Tuning a nanobody against a thiol peroxidase

The starting design is a nanobody (VHH) set against a thiol peroxidase from the Terrabacteria group.

Target sequence: MSERTVAFRDTQLRVLGDALQPGDKAPEVELATGFLTKSKLLADTAGKIRLVSVVPSIDTSVCDAQTRRMNQEAANLGERVVVVTVSVDLPMAQKRWCGAAGVEHVLMLSDYLNLDFGKAYGTAVPDLGAEQRSIFVIDADDVIRYVEYVPGIGQHPNYDAALAAVRALL

Starting binder: QVQLVESGGGLVQAGGSLRLSCVVSGSISNVNSMGWYRQAPGKQRELVAAIYKNGRTYYVDSVKGRFTISKDNAKKTVYLQMNSLKPEDTADYFCNLIRLDSDILIVWGQGTQVTVSS

A model of the two together, with the target as the first chain:
Amino acid sequence: MSERTVAFRDTQLRVLGDALQPGDKAPEVELATGFLTKSKLLADTAGKIRLVSVVPSIDTSVCDAQTRRMNQEAANLGERVVVVTVSVDLPMAQKRWCGAAGVEHVLMLSDYLNLDFGKAYGTAVPDLGAEQRSIFVIDADDVIRYVEYVPGIGQHPNYDAALAAVRALL
Amino acid sequence: QVQLVESGGGLVQAGGSLRLSCVVSGSISNVNSMGWYRQAPGKQRELVAAIYKNGRTYYVDSVKGRFTISKDNAKKTVYLQMNSLKPEDTADYFCNLIRLDSDILIVWGQGTQVTVSS
């Protein structure tokens, strides 16, 4: 497929893999929840609509804001929706961040081991060892219904479009 | 204030080995990754290997099994061990350092030339 990139300041960084599109079957991946614990993105959320929020690092201001916004929205989307944040931060770093931020409504999953999510979802940025900022909406049948690959690492996603896609499935 | 100085390049016969070093001066707080890149004449700079803050590494396919990236935090140094060198590995090799936070920063070294004779 064609070369994909994401803007990082004045540089275009390569993004590995093919972009997913609405209508694609969502790939199954295992993501870390702790040192020795893992969760399957699809099997462990079976029957739910998944709003998957992908951030490069929870320590940056945009990633912090994205995750807090998703946590706020998760409280209002009801039990048919699970809101997931994926980052390459260690699970312990994610847990410390959640505790300090008071974030309780988002499932934090870590891609730190092998970038398996990044490879499967076309978000891997090898220069950073991190994910391109992105949002995926996956319906209860494991079909991608909305995708945004944010063109710049420091740019916010289109929250309203992502949430509209979730609500259309309710 | 962060500076990177590469060393260890040179001329080597195909099949030989070289070890590149990249010494960091200045603050290394919040470093996300350090990487080795190469640029052959007339080509774009390409990522060769990276090491991330969590210890995970990346290698471009053409060097897997031949090159090893490592770091020594006490010396603020990142190494690239290059074994089984091929003429197509001939390039200027550059070290970089990336911080991924509110003060997004990419710092490049000046480069060191590696020439692999056939």
């Amino acid at each position: 497929m064609s070369e994909r990139t994401v803007a990082f300041r004045d540089t275009q960084l390569r993004v590995l893999g093919d972009a997913l599109q609405p209508g694609d079957k969502a790939p199954e991946v295992e993501l870390a929840t702790g040192f020795l614990t893992k969760s399957k993105l699809l099997a462990d959320t079976a029957g739910k609509i998944r709003l998957v929020s992908v951030v490069p690092s929870i320590d940056t201001s945009v990633c912090d804001a994205q995750t807090r916004r998703m946590n706020q929205e998760a409280a209002n989307l009801g039990e048919r929706v699970v809101v997931v944040t994926v980052s390459v931060d260690l699970p312990m770093a994610q847990k410390r961040w959640c505790g300090a931020a008071g974030v309780e409504h988002v499932l934090m999953l870590s891609d730190y081991l092998n970038l398996d999510f990044g490879k499967a979802y076309g978000t891997a940025v090898p220069d950073l060892g991190a994910e391109q900022r992105s949002i995926f909406v996956i319906d209860a049948d494991d079909v991608i219904r909305y995708v945004e690959y944010v063109p710049g690492i420091g740019q916010h996603p289109n929250y309203d479009a992502a949430l509209a896609a979730v609500r259309a499935l309710l | 204030q962060v500076q990177l100085v590469e060393s260890g390049g040179g001329l080597v016969q195909a099949g030989g080995s070289l070890r590149l070093s990249c010494v960091v001066s200045g603050s290394i707080s919040n470093v996300n990754s350090m990487g080795w890149y190469r640029q052959a004449p007339g080509k774009q700079r390409e990522l060769v290997a990276a090491i991330y803050k969590n210890g995970r590494t990346y290698y471009v396919d053409s060097v897997k099994g031949r090159f090893t990236i490592s770091k020594d935090n006490a010396k603020k140094t990142v190494y690239l061990q290059m074994n089984s060198l091929k003429p197509e590995d001939t390039a200027d090799y550059f070290c970089n350092l990336i911080r991924l936070d509110s003060d997004i920063l990419i710092v490049w070294g000046q480069g060191t030339q590696v020439t692999v004779s056939s």

Residues are numbered sequentially along each chain, not by an antibody scheme. All structures and outcomes here are a model's predictions, and none has been measured experimentally.

The binder's CDR1, CDR2 and framework gather around the target loop from Pro126 to Gly129, with CDR2 also reaching target Tyr112. CDR3 lays aliphatic side chains against target Phe8, on a strand, and hydrogen-bonds to neighboring Arg9. Each variant edits the current lead, initially this design, and is compared with it.

1. Q: What does Tyr58Ala + Leu100Phe do? A: It is predicted to be strongly deleterious, and the model finds no reliable placement for the binder. In the lead, CDR2's Tyr58 rests on target Pro126 and CDR3's Leu100 on target Phe8. Removing one ring may leave a gap and adding another may crowd the site, but their effects cannot be separated.

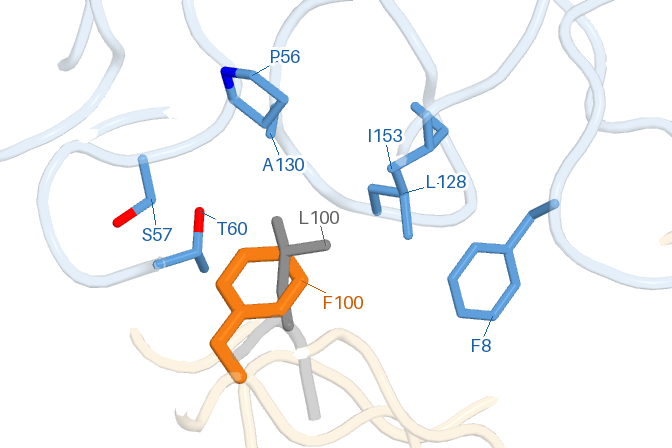
Leu100Phe near target Phe8, Pro56 and Leu128, with the old side chain gray, the new one orange and target residues blue. Dashes in these pictures mark polar contacts in a single prediction; only those that persist from model to model count as bonds in the text.

2. Q: How does Leu105Ala in CDR3 fare? A: The variant is more likely to bind, by the model, and becomes the current lead. Leucine only grazes target Arg9, and alanine only grazes target Phe8. Binder Ile98 now reaches target Asp127, and binder Ile106 reaches target Thr11, so trimming the side chain may let the loop settle closer.

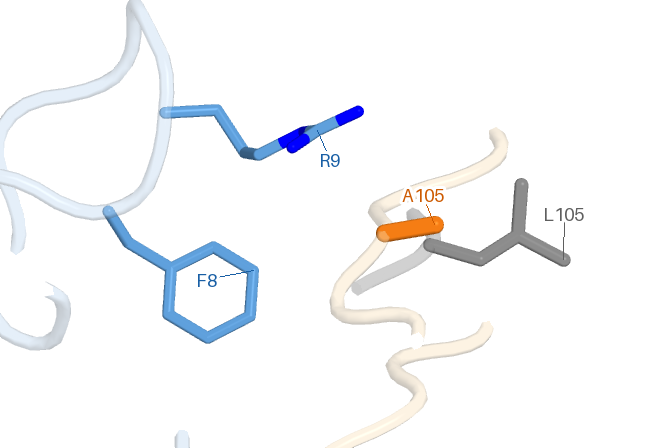
Leu105Ala with target Phe8 and Arg9.

3. Q: What follows from Ser102Asp + Ile104Leu, both in CDR3? A: The pair is predicted to be beneficial and is carried forward. Serine hardly meets target Thr60, whereas aspartate hydrogen-bonds to the backbone and side chain of target Ser61, in a helix, a good use of a carboxylate. Leu104 keeps the contacts with target Phe8 and Arg9 and adds hydrophobic Ile153. Binder Asp103 also gains a salt bridge to target Arg9. Either edit could contribute.

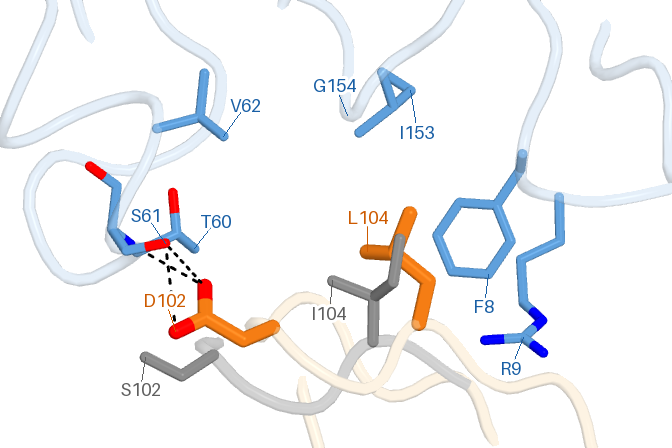
Ser102Asp + Ile104Leu with target Phe8, Arg9, Ser61 and Ile153.

4. Q: What about Leu104Lys? A: By the model, binding becomes far less likely, and no dependable pose emerges. Leucine lies against target Phe8, Arg9 and Ile153. A positive charge probably suits neither the hydrophobic residues nor the arginine.

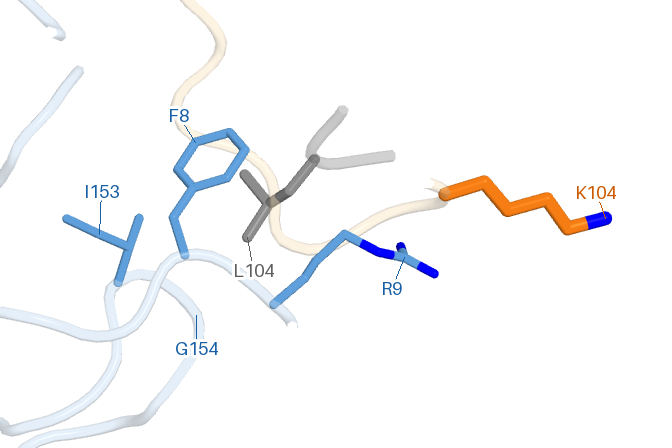
Leu104Lys laid onto the earlier design's pose, with target Phe8, Arg9 and Ile153.

5. Q: How does Ser33His + Arg56Lys compare? A: The prediction is strongly deleterious. In CDR1, histidine keeps serine's hydrogen bond to the target Asp127 backbone. In CDR2, lysine trades arginine's bonds to the target Tyr112 and Gly129 backbones for one to Leu113. Binder Lys53 gains a salt bridge to target Asp59, but CDR3 loses several contacts. Lysine may bridge the target loops poorly, though histidine's bulk could also matter.

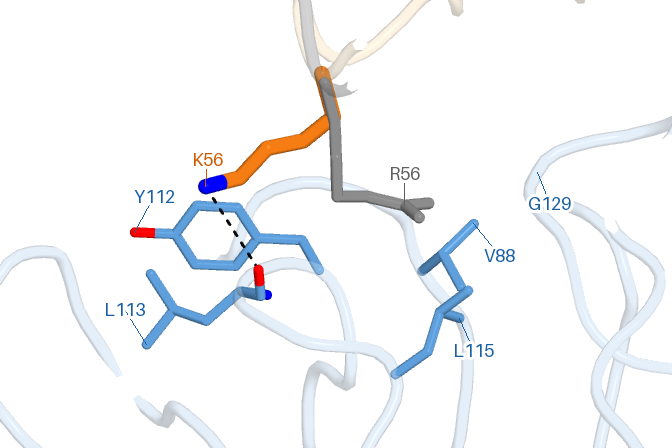
Arg56Lys with target Tyr112, Leu113 and Gly129.

6. Q: What happens with Arg56Trp? A: This variant is less likely to bind, by the model. Tryptophan leans on target Leu113 without the backbone bonds to Tyr112 and Gly129, and binder Asp103 loses its salt bridge. The site seems to favor arginine's long reach and spread of hydrogen-bond donors.

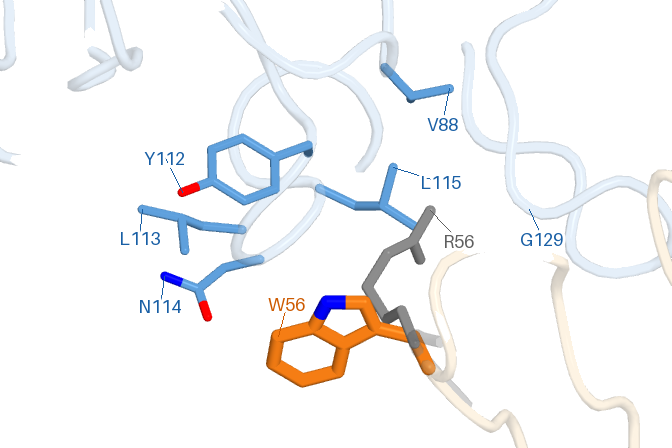
Arg56Trp with target Tyr112, Leu113 and Gly129.

7. Q: And Ser33Glu + Arg56Met? A: Together they are predicted to be highly deleterious, leaving the binder's position uncertain. Methionine cannot donate arginine's hydrogen bonds, and glutamate would bring a negative charge near target Asp127. Either could explain the result.

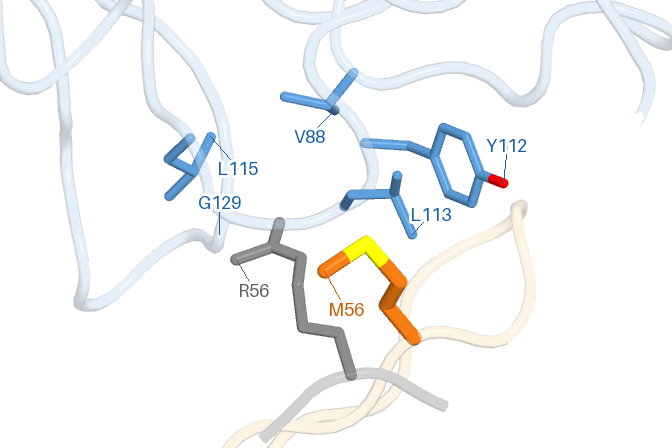
Arg56Met with target Val88, Tyr112 and Gly129.

8. Q: What does Asn32Gln + Asn54Gln change? A: The model predicts a beneficial effect, making this the current lead. In CDR1, Gln32 keeps the hydrogen bond to the target Leu128 backbone. In CDR2, Asn54 only skims target Val88 and Tyr112, while the longer glutamine nestles against both and Leu90. Binder Asp103 swaps its salt bridge with target Arg9 for a backbone hydrogen bond. Extra reach plausibly helps, though neither edit is isolated.

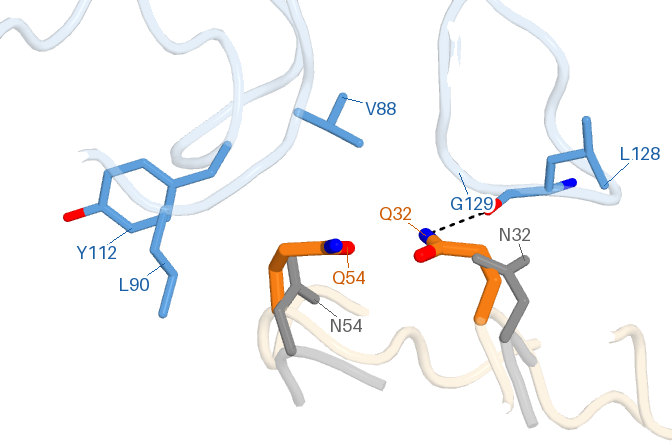
Asn32Gln + Asn54Gln with target Val88, Leu90, Tyr112 and Leu128.

9. Q: What is the effect of Asp101Asn in CDR3? A: It is predicted to be neutral and is not kept. Both residues merely brush target Thr60, so the charge appears dispensable. Binder Asp103 loses its backbone bond to target Arg9 at no evident cost.

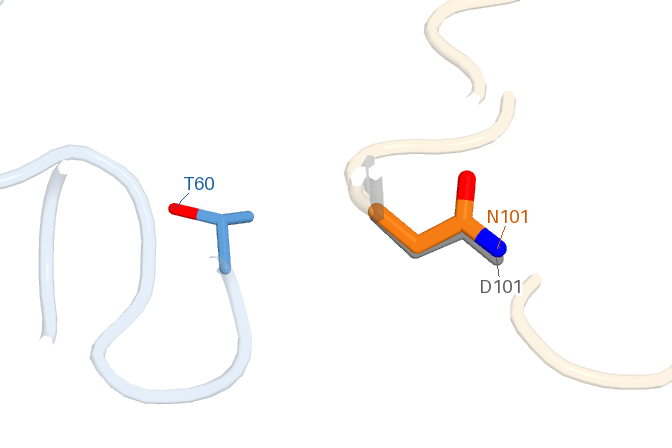
Asp101Asn with target Thr60.

10. Q: How does Tyr52Phe in CDR2 fare? A: Binding is about as likely as before, by the model, and the lead stands. The ring still covers target Leu128 and Gly129. The hydrogen bond to the target Pro126 backbone goes, as does binder Tyr58's contact there, suggesting that the hydroxyl contributes little.

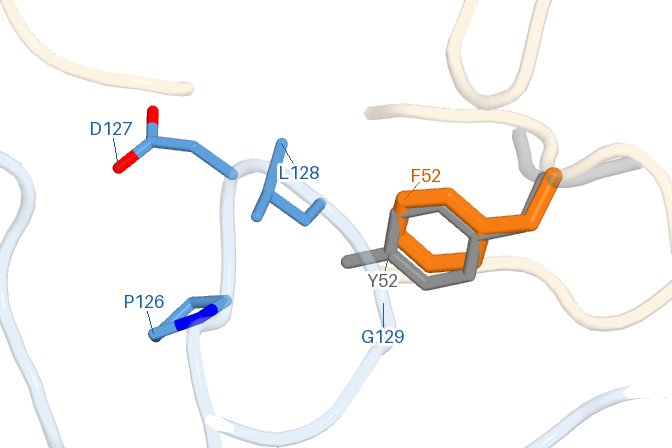
Tyr52Phe with target Pro126, Leu128 and Gly129.

11. Q: What does Gln32Ser do? A: The edit is predicted to be deleterious. Glutamine, like the original asparagine, bonds to the target Leu128 backbone, while serine holds no consistent contact. It is probably too short.

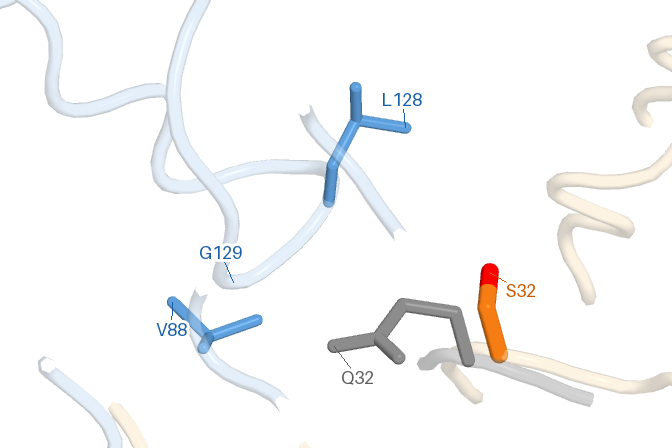
Gln32Ser with target Leu128 and Gly129.

12. Q: What comes of Tyr52Phe + Ile98Val? A: By the model, the pair is less likely to bind. Phe52 behaves as before, but in CDR3 valine retains only target Phe8, giving up isoleucine's contacts with Asp127 and Leu128. Since Tyr52Phe alone is neutral, the shorter residue at 98 is the likely cause.

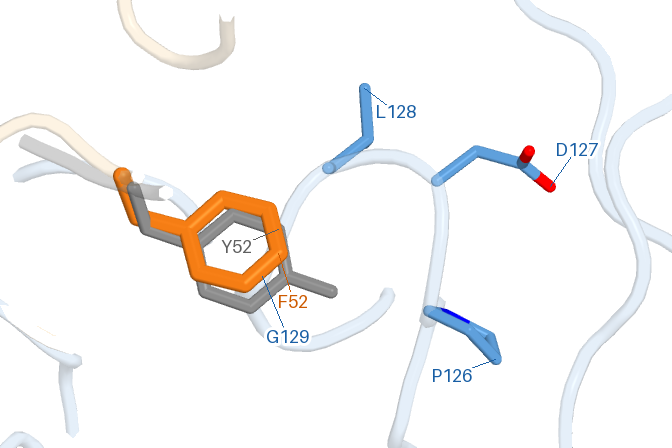
Tyr52Phe with target Pro126, Asp127, Leu128 and Gly129.

13. Q: How does Leu104Pro compare? A: The prediction is neutral, so leucine stays. Proline loses target Ile153 but sits against Phe8 and Arg9, with a backbone hydrogen bond to the latter. Binder Asp103 returns to its salt bridge with target Arg9. These changes may offset one another.

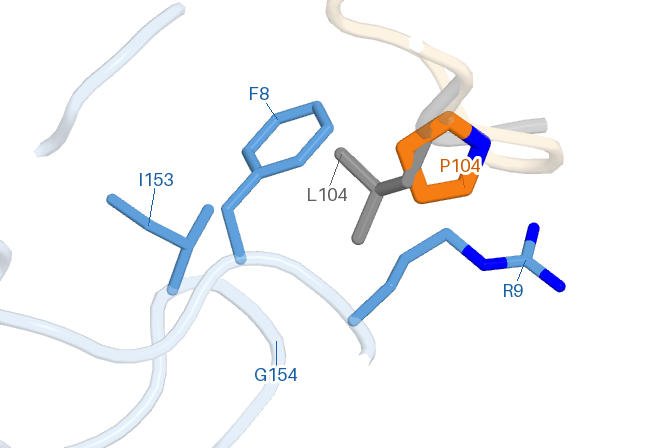
Leu104Pro with target Phe8, Arg9 and Ile153.

14. Q: What about Tyr52Val + Ile106Phe? A: The variant is much less likely to bind, by the model. Valine keeps only target Gly129, losing Pro126 and Leu128. In CDR3, Phe106 stays on target Phe8 but exchanges Thr11 for Leu13. Binder Gln54 and Leu104 also lose contacts. The missing ring at 52 or the added bulk at 106 could be shifting the fit.

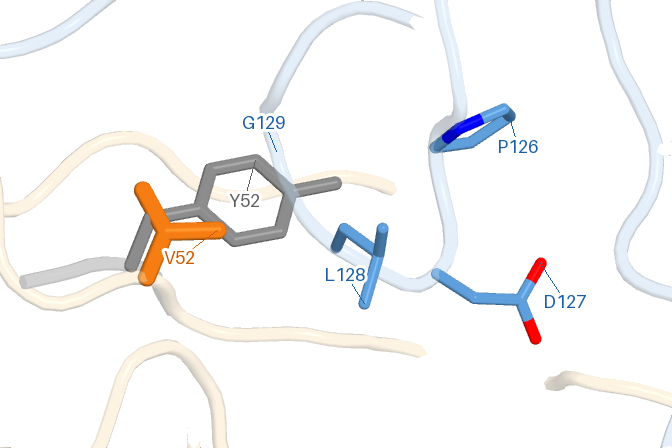
Tyr52Val with target Pro126, Leu128 and Gly129.

15. Q: What follows from Gln54Asn + Asp102Tyr? A: A deleterious effect is predicted. Asparagine bonds to the target Val88 backbone and keeps Leu90 but leaves Tyr112. Tyr102 touches target Ser61 without aspartate's hydrogen bonds, and binder Arg56 loses its bond to target Gly129. New bonds elsewhere apparently fail to compensate, and neither edit can be singled out.

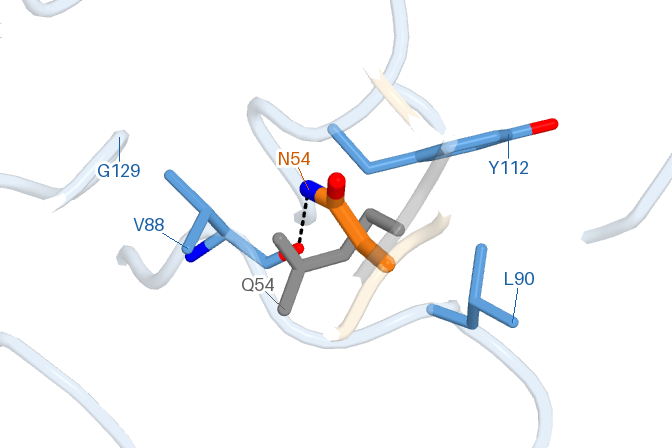
Gln54Asn with target Val88, Leu90 and Tyr112.

16. Q: What happens with Leu104Ile? A: Restoring the original residue makes binding less likely, by the model. Isoleucine keeps no stable hold on target Phe8, Arg9 or Ile153, while binder Leu100 picks up target Phe8 and Leu128. Branching near the backbone may suit the edited loop poorly, although isoleucine does make contact in the starting design.

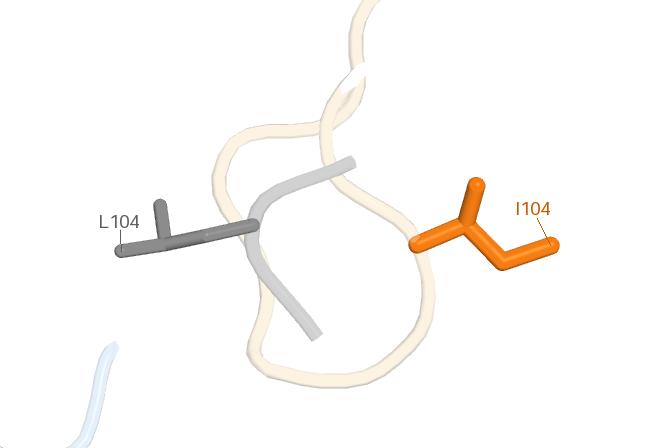
Leu104Ile, with the old binder laid onto the new pose and no target residue close enough to draw.

17. Q: How does Tyr52His + Leu104Glu fare? A: It is predicted to be deleterious. Histidine preserves tyrosine's contacts and adds a hydrogen bond to the target Gly129 backbone. Glutamate loses leucine's contacts, forming no lasting one even with target Arg9. As with lysine, charge at 104 may be the problem, but this pair does not isolate it.

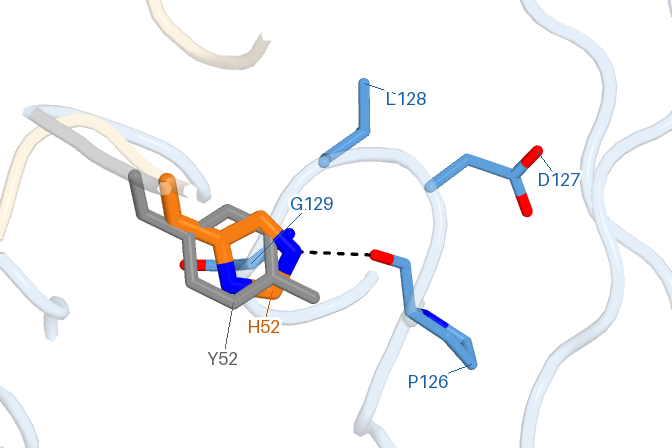
Tyr52His with target Pro126, Leu128 and Gly129.

The best design overall is variant 8, carrying Asn32Gln + Asn54Gln + Ser102Asp + Ile104Leu + Leu105Ala. By the model, it is far more likely to bind than the start, and its interface is predicted with confidence.

Final binder: QVQLVESGGGLVQAGGSLRLSCVVSGSISNVQSMGWYRQAPGKQRELVAAIYKQGRTYYVDSVKGRFTISKDNAKKTVYLQMNSLKPEDTADYFCNLIRLDDDLAIVWGQGTQVTVSS

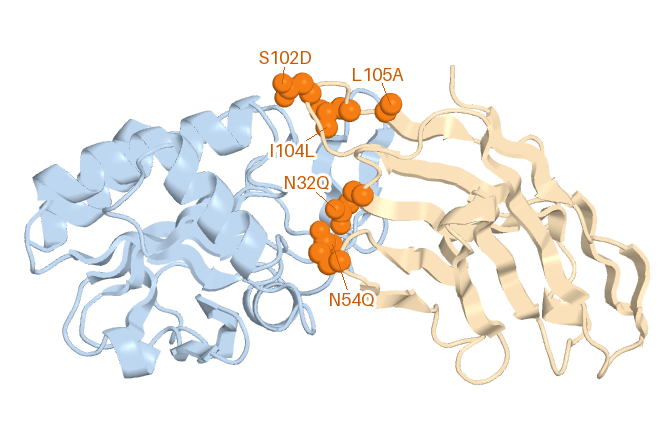
The whole final complex, with the target pale blue, the binder pale orange and side chains that differ from the start as orange spheres.

Around the target's Pro126 to Gly129 loop, the predictions favor an amide long enough to reach the backbone from binder position 32, a ring at 52 and arginine at 56 to bridge to target Tyr112. Binder Ser33 and Tyr58 are changed only in unfavorable pairs, and framework Tyr37 and Leu47 contact this loop but are untested.

Around target Phe8, they favor nonpolar CDR3 side chains: isoleucine at 98, leucine or proline at 104, and a small alanine at 105. Binder Gln54 against target Val88, Leu90 and Tyr112, and binder Asp102 bonding to target Ser61, also look favorable, though the evidence comes from paired edits.

The predictions argue against charge or a return to isoleucine at 104, serine at 32, valine at 98 and replacing Arg56. Larger residues at 33, 100, 102 and 106 appear only in unfavorable pairs and deserve caution.